Scientist: A methionine lies on a helix of our target, the PH domain of the Caenorhabditis elegans kinase akt-2, and a nanobody reaches across it.

The target sequence is DIVIESWLHKKGEHIRNWRPRYFILFRDGTLLGFRSKPKEDQPLPEPLNNFMIRDAATVCLDKPRPNMFIVRCLQWTTVIERTFYADSADFRQMWIEAIQAVSS

The starting nanobody is QVQLQESGGGLVQAGGSLRLSCAASGITRSPNFMAWYRQTPGKQRERIAIIVLDIYTKYVDSVKGRFTISRDDAKNTMYLQMNSLIPEDTAVYYCNLILIIGGTPTQFWGRGTQVTVSS

Colleague: That is the target's Met94. Everything said here about structures and binding is predicted, with nothing measured. Substitutions are in the binder, and the residues they contact are the target's. Numbering runs sequentially along each chain, without an antibody scheme.

Scientist: The first step is G103S and T104S in CDR3. Gly103 grazes Glu5, Ser6, Tyr22 and Lys37, while Thr104 rests on Phe91.

Colleague: The result is a better predicted binder and becomes the parent sequence. Both serines only brush Phe91, so the contacts don't explain the gain.

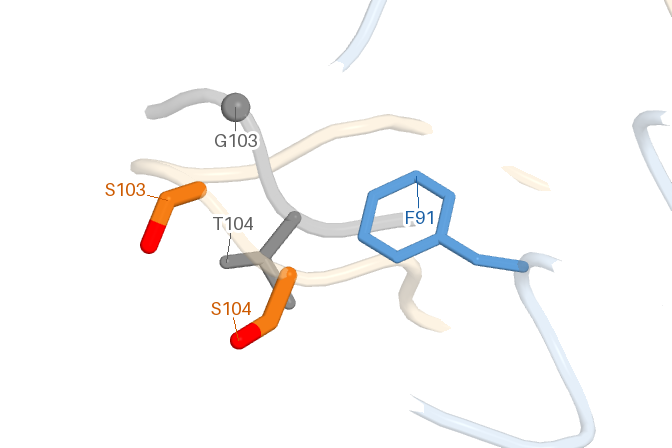
G103S and T104S near Phe91, with the old binder laid onto the new pose, old side chains gray, new ones orange and target residues blue. Here and below, any dashes link polar atoms that lie close in one sampled model; the description keeps to bonds found in a majority of the models.

Scientist: Next come D54T, Y56M and I98V. Asp54 forms a salt bridge with Arg27, Ile98 touches Met94, and Tyr56 lies against the target's Gln100, Ala101 and Ser104, hydrogen-bonding to the glutamine.

Colleague: These are predicted to diminish binding. Val98 still meets Met94, but Thr54 offers Arg27 only an uncharged hydrogen bond, and Met56 loses both the serine contact and the hydrogen bond. Either change could cost.

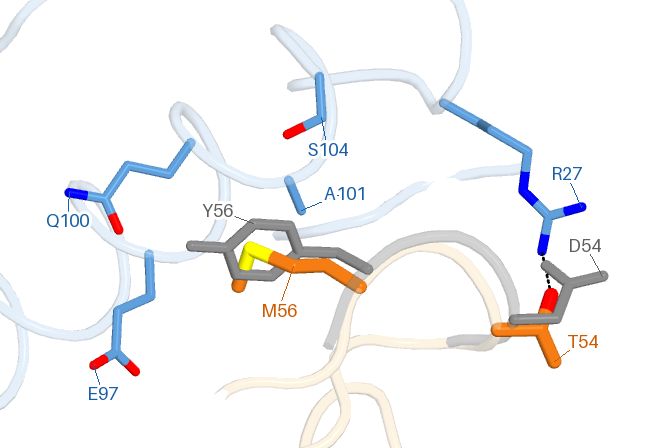
Y56M and D54T with Arg27, Gln100 and Ala101.

Scientist: What about Y56F, S103G and P105N? Tyr56 has those same partners, Ser103 skims Phe91, and Pro105 sits on Phe91 and Met94.

Colleague: A predicted gain, and the new parent sequence. Phe56 and Asn105 preserve the packing, while Gly103's backbone hydrogen-bonds to Tyr22. Glycine's flexibility may help CDR3 settle, though its share is uncertain.

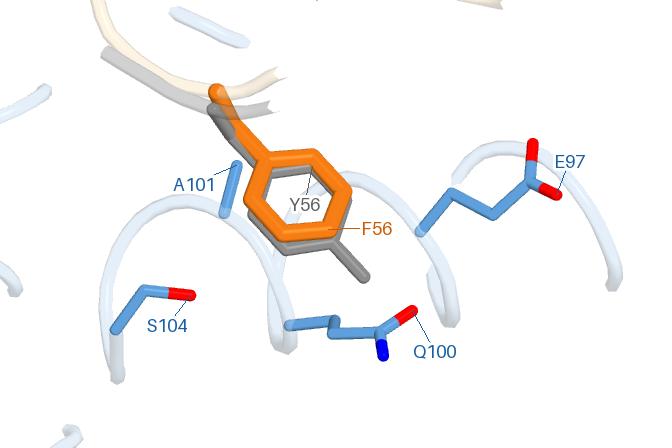
Y56F beside the target's Gln100, Ala101 and Ser104.

Scientist: Now V52L and L53I in CDR2, where Val52 contacts Ala101 and Leu53 contacts Val3.

Colleague: That makes a poorer predicted binder. Leu52 shifts to Val3 and Ala98, Ile53 hardly reaches the target, and Lys58 loses its hydrogen bond to Gln100. The extra bulk at 52 may displace the loop.

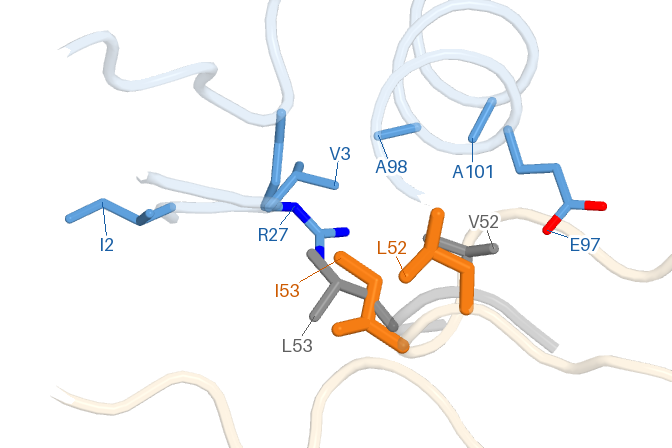
V52L and L53I with Val3, Ala98 and Ala101.

Scientist: How do F33M and N105V fare? Phe33, in CDR1, shares Met94 with Asn105, which also meets Phe91.

Colleague: They bring a predicted loss. Both replacements keep the same partners, leaving the cause unclear, though a flexible methionine may fit less snugly than a ring.

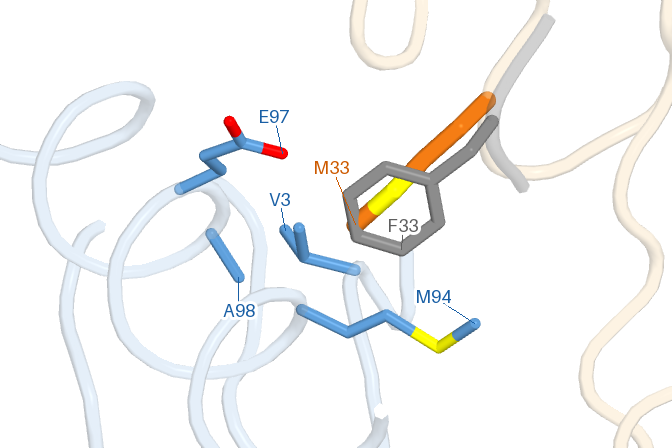
F33M with Met94, Glu97 and Ala98.

Scientist: Take F33Y, L53M and I100F. Phe33 touches Met94, Leu53 touches Val3, and Ile100 covers the strand residues Ile4 and Glu5.

Colleague: Predicted binding diminishes. Tyr33 adds Ile4 and a hydrogen bond to Met94's backbone, and Met53 keeps Val3, but Phe100 loses Ile4. Hydrogen bonds to Gln100 and Lys37 also go, so the larger rings may disturb the fit.

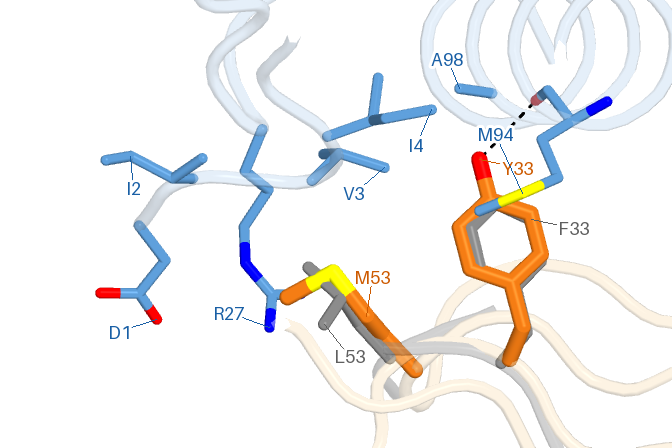
F33Y and L53M with Val3, Ile4 and Met94.

Scientist: Then F56Y, G102T and N105Y. Phe56 lies along the helix end, Gly102's backbone bonds to Lys37, and Asn105 rests on Phe91 and Met94.

Colleague: Predicted binding is about unchanged, so the parent sequence stays. The tyrosines hydrogen-bond to Gln100 and Asp90 respectively, while Thr102 loses the Lys37 bond. These effects may cancel.

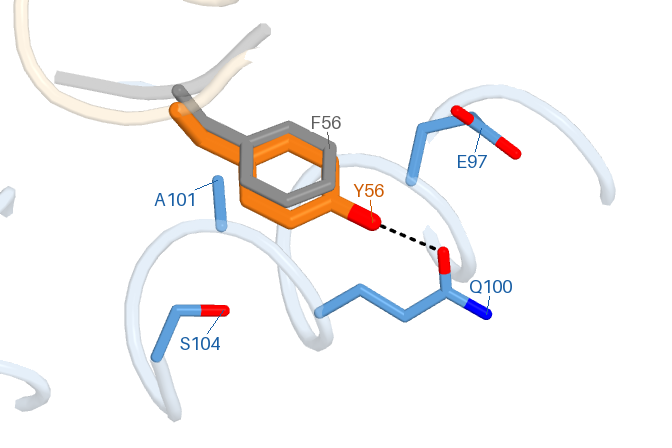
F56Y with Gln100 and Ala101.

Scientist: And F56M with G103T? Phe56 spans the target's Gln100, Ala101 and Ser104, and Gly103 bonds to Tyr22.

Colleague: A far poorer predicted binder. Met56 again misses the serine, Thr103 gives up Tyr22, and Ile100 leaves Ile4 and Glu5. A branched residue at 103 may bend CDR3 away from the strand.

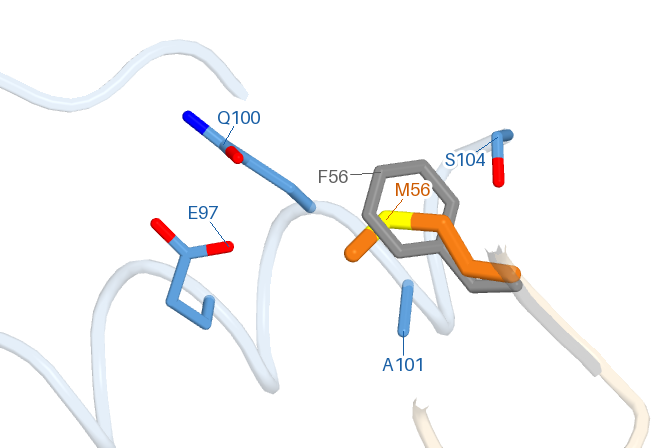
F56M with the target's Gln100, Ala101 and Ser104.

Scientist: The next step pairs F33L, at the Met94 contact, with I100V, at the contact with Ile4 and Glu5.

Colleague: The predicted loss is large, and no reliable binding arrangement emerges. Both side chains shrink, perhaps leaving the hydrophobic patch underfilled.

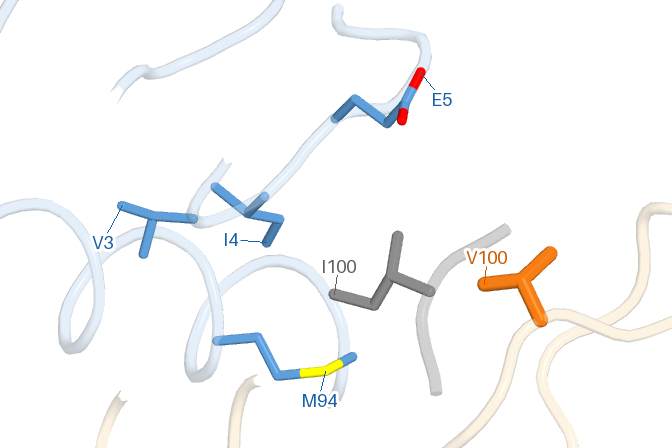
I100V laid onto the parent's pose, near Ile4, Glu5 and Met94.

Scientist: Consider F33V, L53F and K58M. Phe33 meets Met94, Leu53 meets Val3, and Lys58 has a salt bridge to Glu97 and a hydrogen bond to Gln100.

Colleague: They are predicted to diminish binding sharply, leaving the placement uncertain. Methionine cannot replace lysine's charge, and valine is much smaller than phenylalanine, but the effects can't be separated.

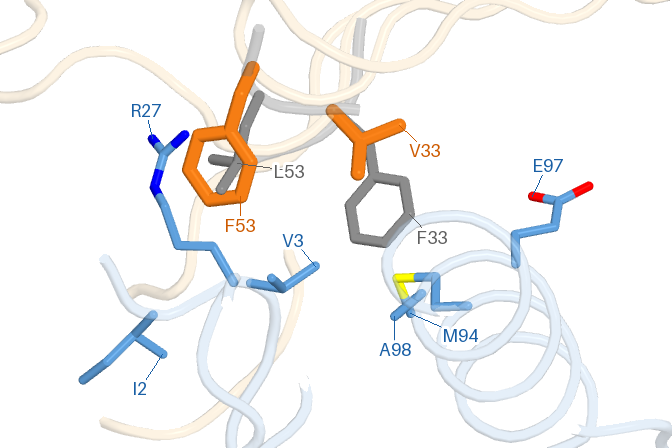
L53F and F33V laid onto the parent's pose, near Val3 and Met94.

Scientist: What of L53M and G103V, whose old residues contact Val3 and Tyr22 respectively?

Colleague: This is a poorer predicted binder. Met53 retains Val3, but Val103 moves onto Trp7 and Gly102 loses Lys37. As with threonine, branching at 103 may reshape the loop.

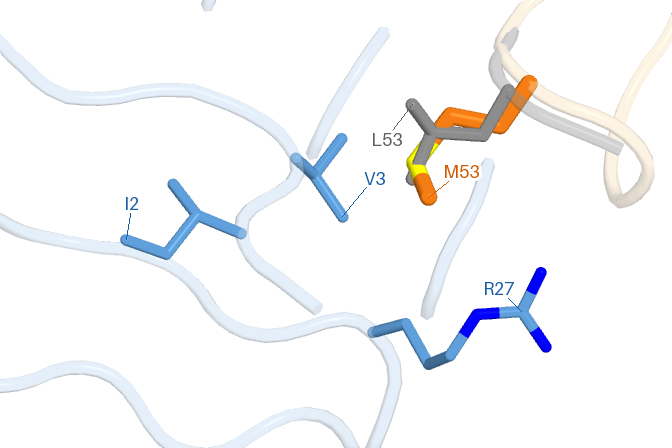
L53M with Ile2, Val3 and Arg27.

Scientist: Now N32D, V52T and G102S. Asn32 hydrogen-bonds to Val3's backbone, Val52 leans on Ala101, and Gly102 bonds to Lys37.

Colleague: A large predicted loss follows, without a trustworthy pose. Aspartate lacks asparagine's side-chain hydrogen-bond donor, and threonine puts a hydroxyl at a nonpolar contact. Either might contribute.

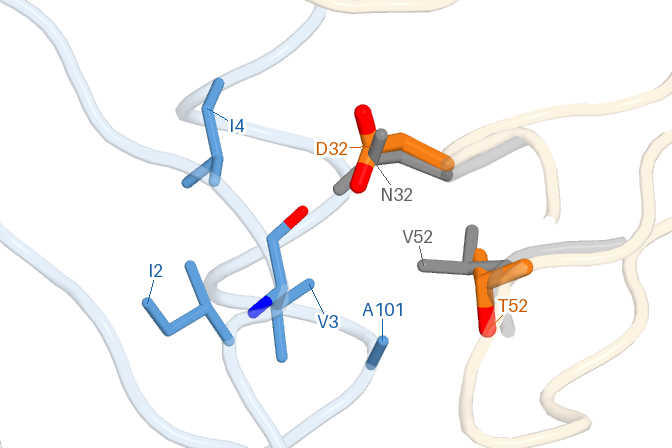
N32D and V52T laid onto the parent's pose, near Val3 and Ala101.

Scientist: How about F56Y, I100F and S104R? Phe56 covers the helix end, Ile100 covers Ile4 and Glu5, and the binder's Ser104 grazes Phe91.

Colleague: Binding is predicted to diminish. Tyr56 keeps Gln100 and Ala101, Arg104 finds no stable partner, and Phe100 trades Ile4 for Lys37. Both CDR3 glycines lose their hydrogen bonds, suggesting that a ring at 100 crowds the loop.

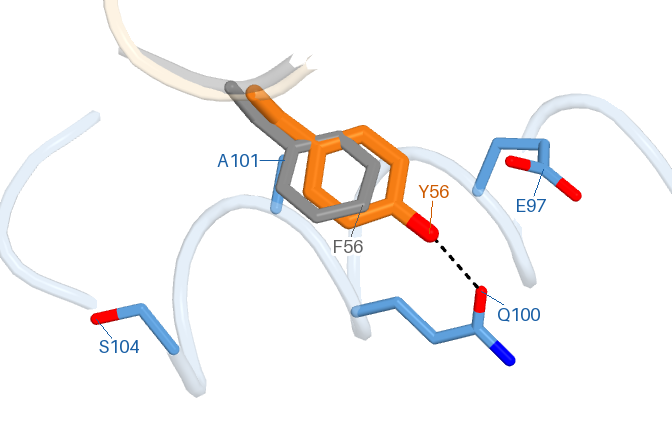
F56Y with Glu97, Gln100 and Ala101.

Scientist: Next are G102Q, S104E and N105L. Gly102 bonds to Lys37, the binder's Ser104 brushes Phe91, and Asn105 contacts Phe91 and Met94.

Colleague: There is no clear predicted change, and the parent sequence stands. Gln102 keeps the backbone bond and lies against Lys37 and Glu40, Glu104 has no lasting contact, and Leu105 keeps both partners. This stretch seems fairly tolerant.

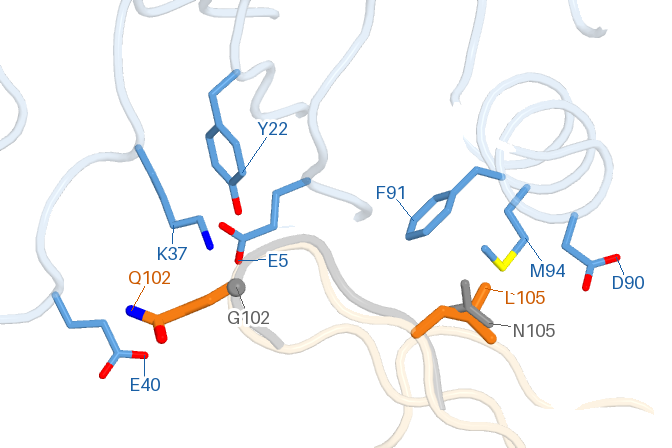
G102Q and N105L with Lys37, Glu40, Phe91 and Met94.

Scientist: And N32S, F56L and G102P? Asn32 bonds to Val3, Phe56 spans the target's Gln100, Ala101 and Ser104, and Gly102 bonds to Lys37.

Colleague: Together they give a predicted loss. Ser32 preserves its bond, but Leu56 slips to Glu97 and Ala101. Pro102 only touches Lys37, and the Tyr22 bond disappears too. Proline's rigidity and missing backbone NH may matter.

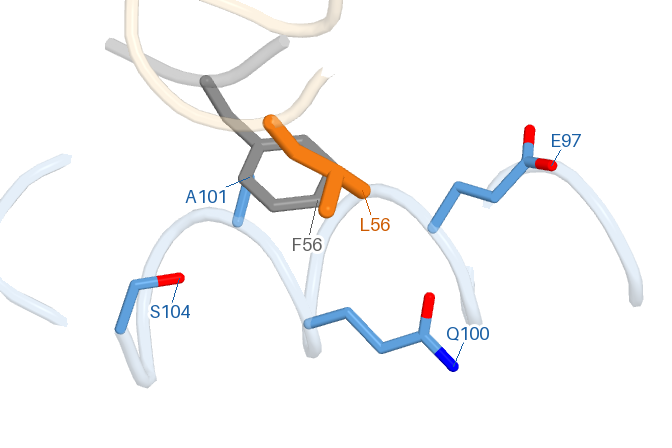
F56L with Glu97, Gln100 and Ala101.

Scientist: Within CDR2 we have L53I, I55V and F56I. Leu53 touches Val3, Ile55 touches Arg27 and Ala101, and Phe56 covers the helix end.

Colleague: That is a much poorer predicted binder. Ile53 gains Arg27 and Ala101, but Val55 loses Arg27 and Ile56 loses the target's Ser104. Like methionine and leucine, isoleucine seems unable to span what a ring does.

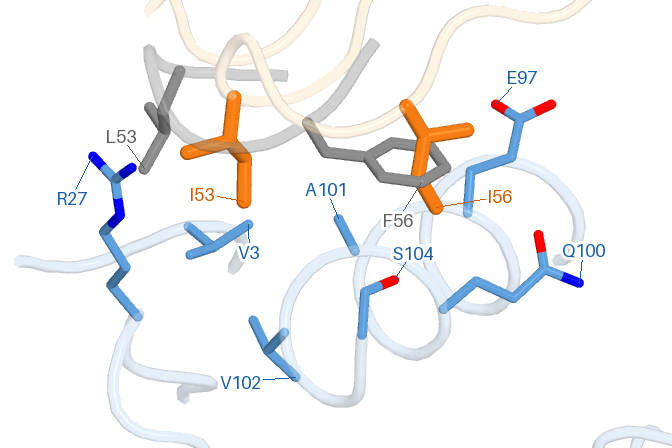
F56I and L53I with Val3, Arg27, Gln100 and Ala101.

Scientist: What happens with L53R, F56Y and Q107E? Leu53 rests on Val3, Phe56 on the helix end, and Gln107 just reaches Asp90.

Colleague: They are predicted to boost binding, and this becomes the parent sequence. Arg53 hydrogen-bonds to Ile2's backbone, Tyr56 preserves the packing, and Glu107 has no consistent partner. Elsewhere, Arg29 gains a salt bridge to Glu40 and Ile100 reaches Met94. The new polar links may help, though no substitution is isolated.

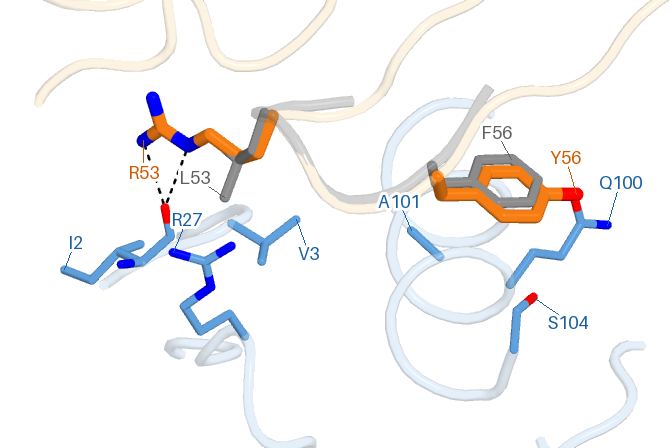
F56Y and L53R with Ile2, Val3, Gln100 and Ala101.

Scientist: Then R29Y and I100L, where Arg29 pairs with Glu40 and Ile100 contacts Ile4, Glu5 and Met94.

Colleague: Predicted binding diminishes greatly, and no dependable complex forms. Tyrosine cannot make the salt bridge, and leucine's different branching may fit the patch badly.

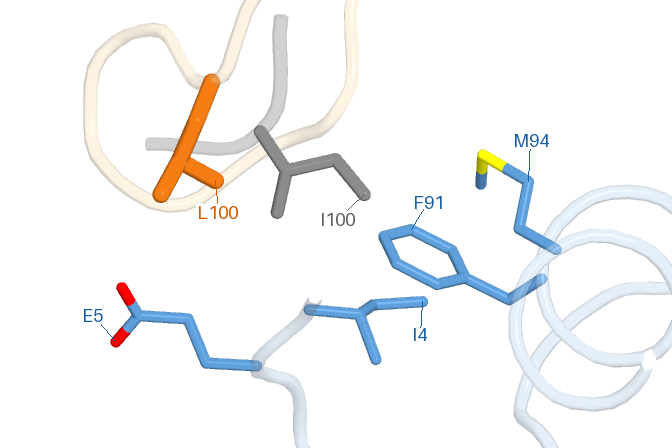
I100L laid onto the parent's pose, near Ile4, Glu5 and Met94.

Scientist: What about R29F, I50M and G102R? Arg29 pairs with Glu40, Ile50 skims Glu97, and Gly102 bonds to Lys37.

Colleague: Another large predicted loss, with the pose unresolved. The charge at 29 is gone again, and Arg102 might repel Lys37.

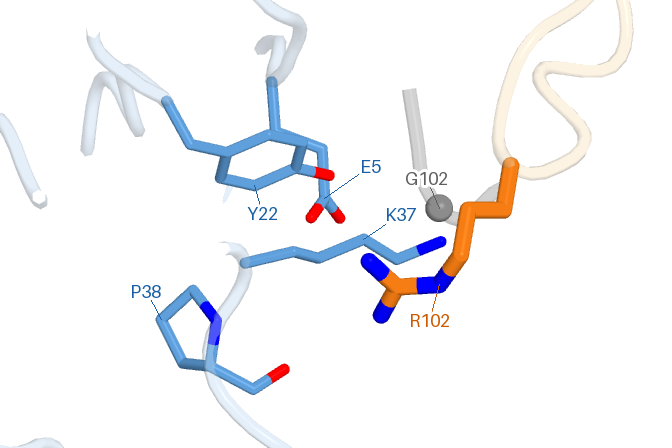
G102R laid onto the parent's pose, near Tyr22 and Lys37.

Scientist: Which design is best overall?

Colleague: The one carrying L53R, T104S, P105N and Q107E relative to the start. It is a far better predicted binder, with a confidently modelled interface.

Its sequence is QVQLQESGGGLVQAGGSLRLSCAASGITRSPNFMAWYRQTPGKQRERIAIIVRDIYTKYVDSVKGRFTISRDDAKNTMYLQMNSLIPEDTAVYYCNLILIIGGSNTEFWGRGTQVTVSS

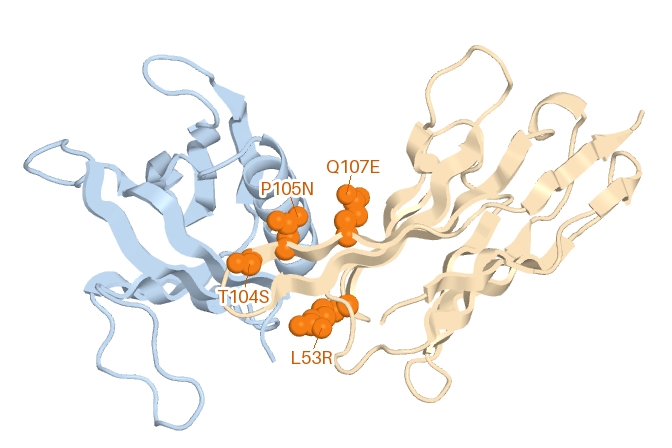
The final complex, target pale blue and binder pale orange, with side chains that differ from the start as orange spheres.

Scientist: So what does this target want?

Colleague: The predictions favor a hydrophobic center, with Phe33, Ile98 and Ile100 on the target's Met94, and Ile100 also reaching Ile4. At the helix end, they favor Val52 and Ile55 against Ala101 and an aromatic ring at 56.

Around that center, the favored design matches charges: Arg29 to Glu40, Asp54 to Arg27, and Arg47 and Lys58 to Glu97. Asn32 and Arg53 hydrogen-bond to the target's backbone, while the glycines at 102 and 103 bond to Lys37 and Tyr22. Binder positions 102, 104 and 105 accept some variety.

Since substitutions came in groups, each warning is an inference. The predictions argue against replacing Phe33 or Ile100, putting a nonaromatic residue at 56 or a branched one at 103, and removing the charges that form salt bridges.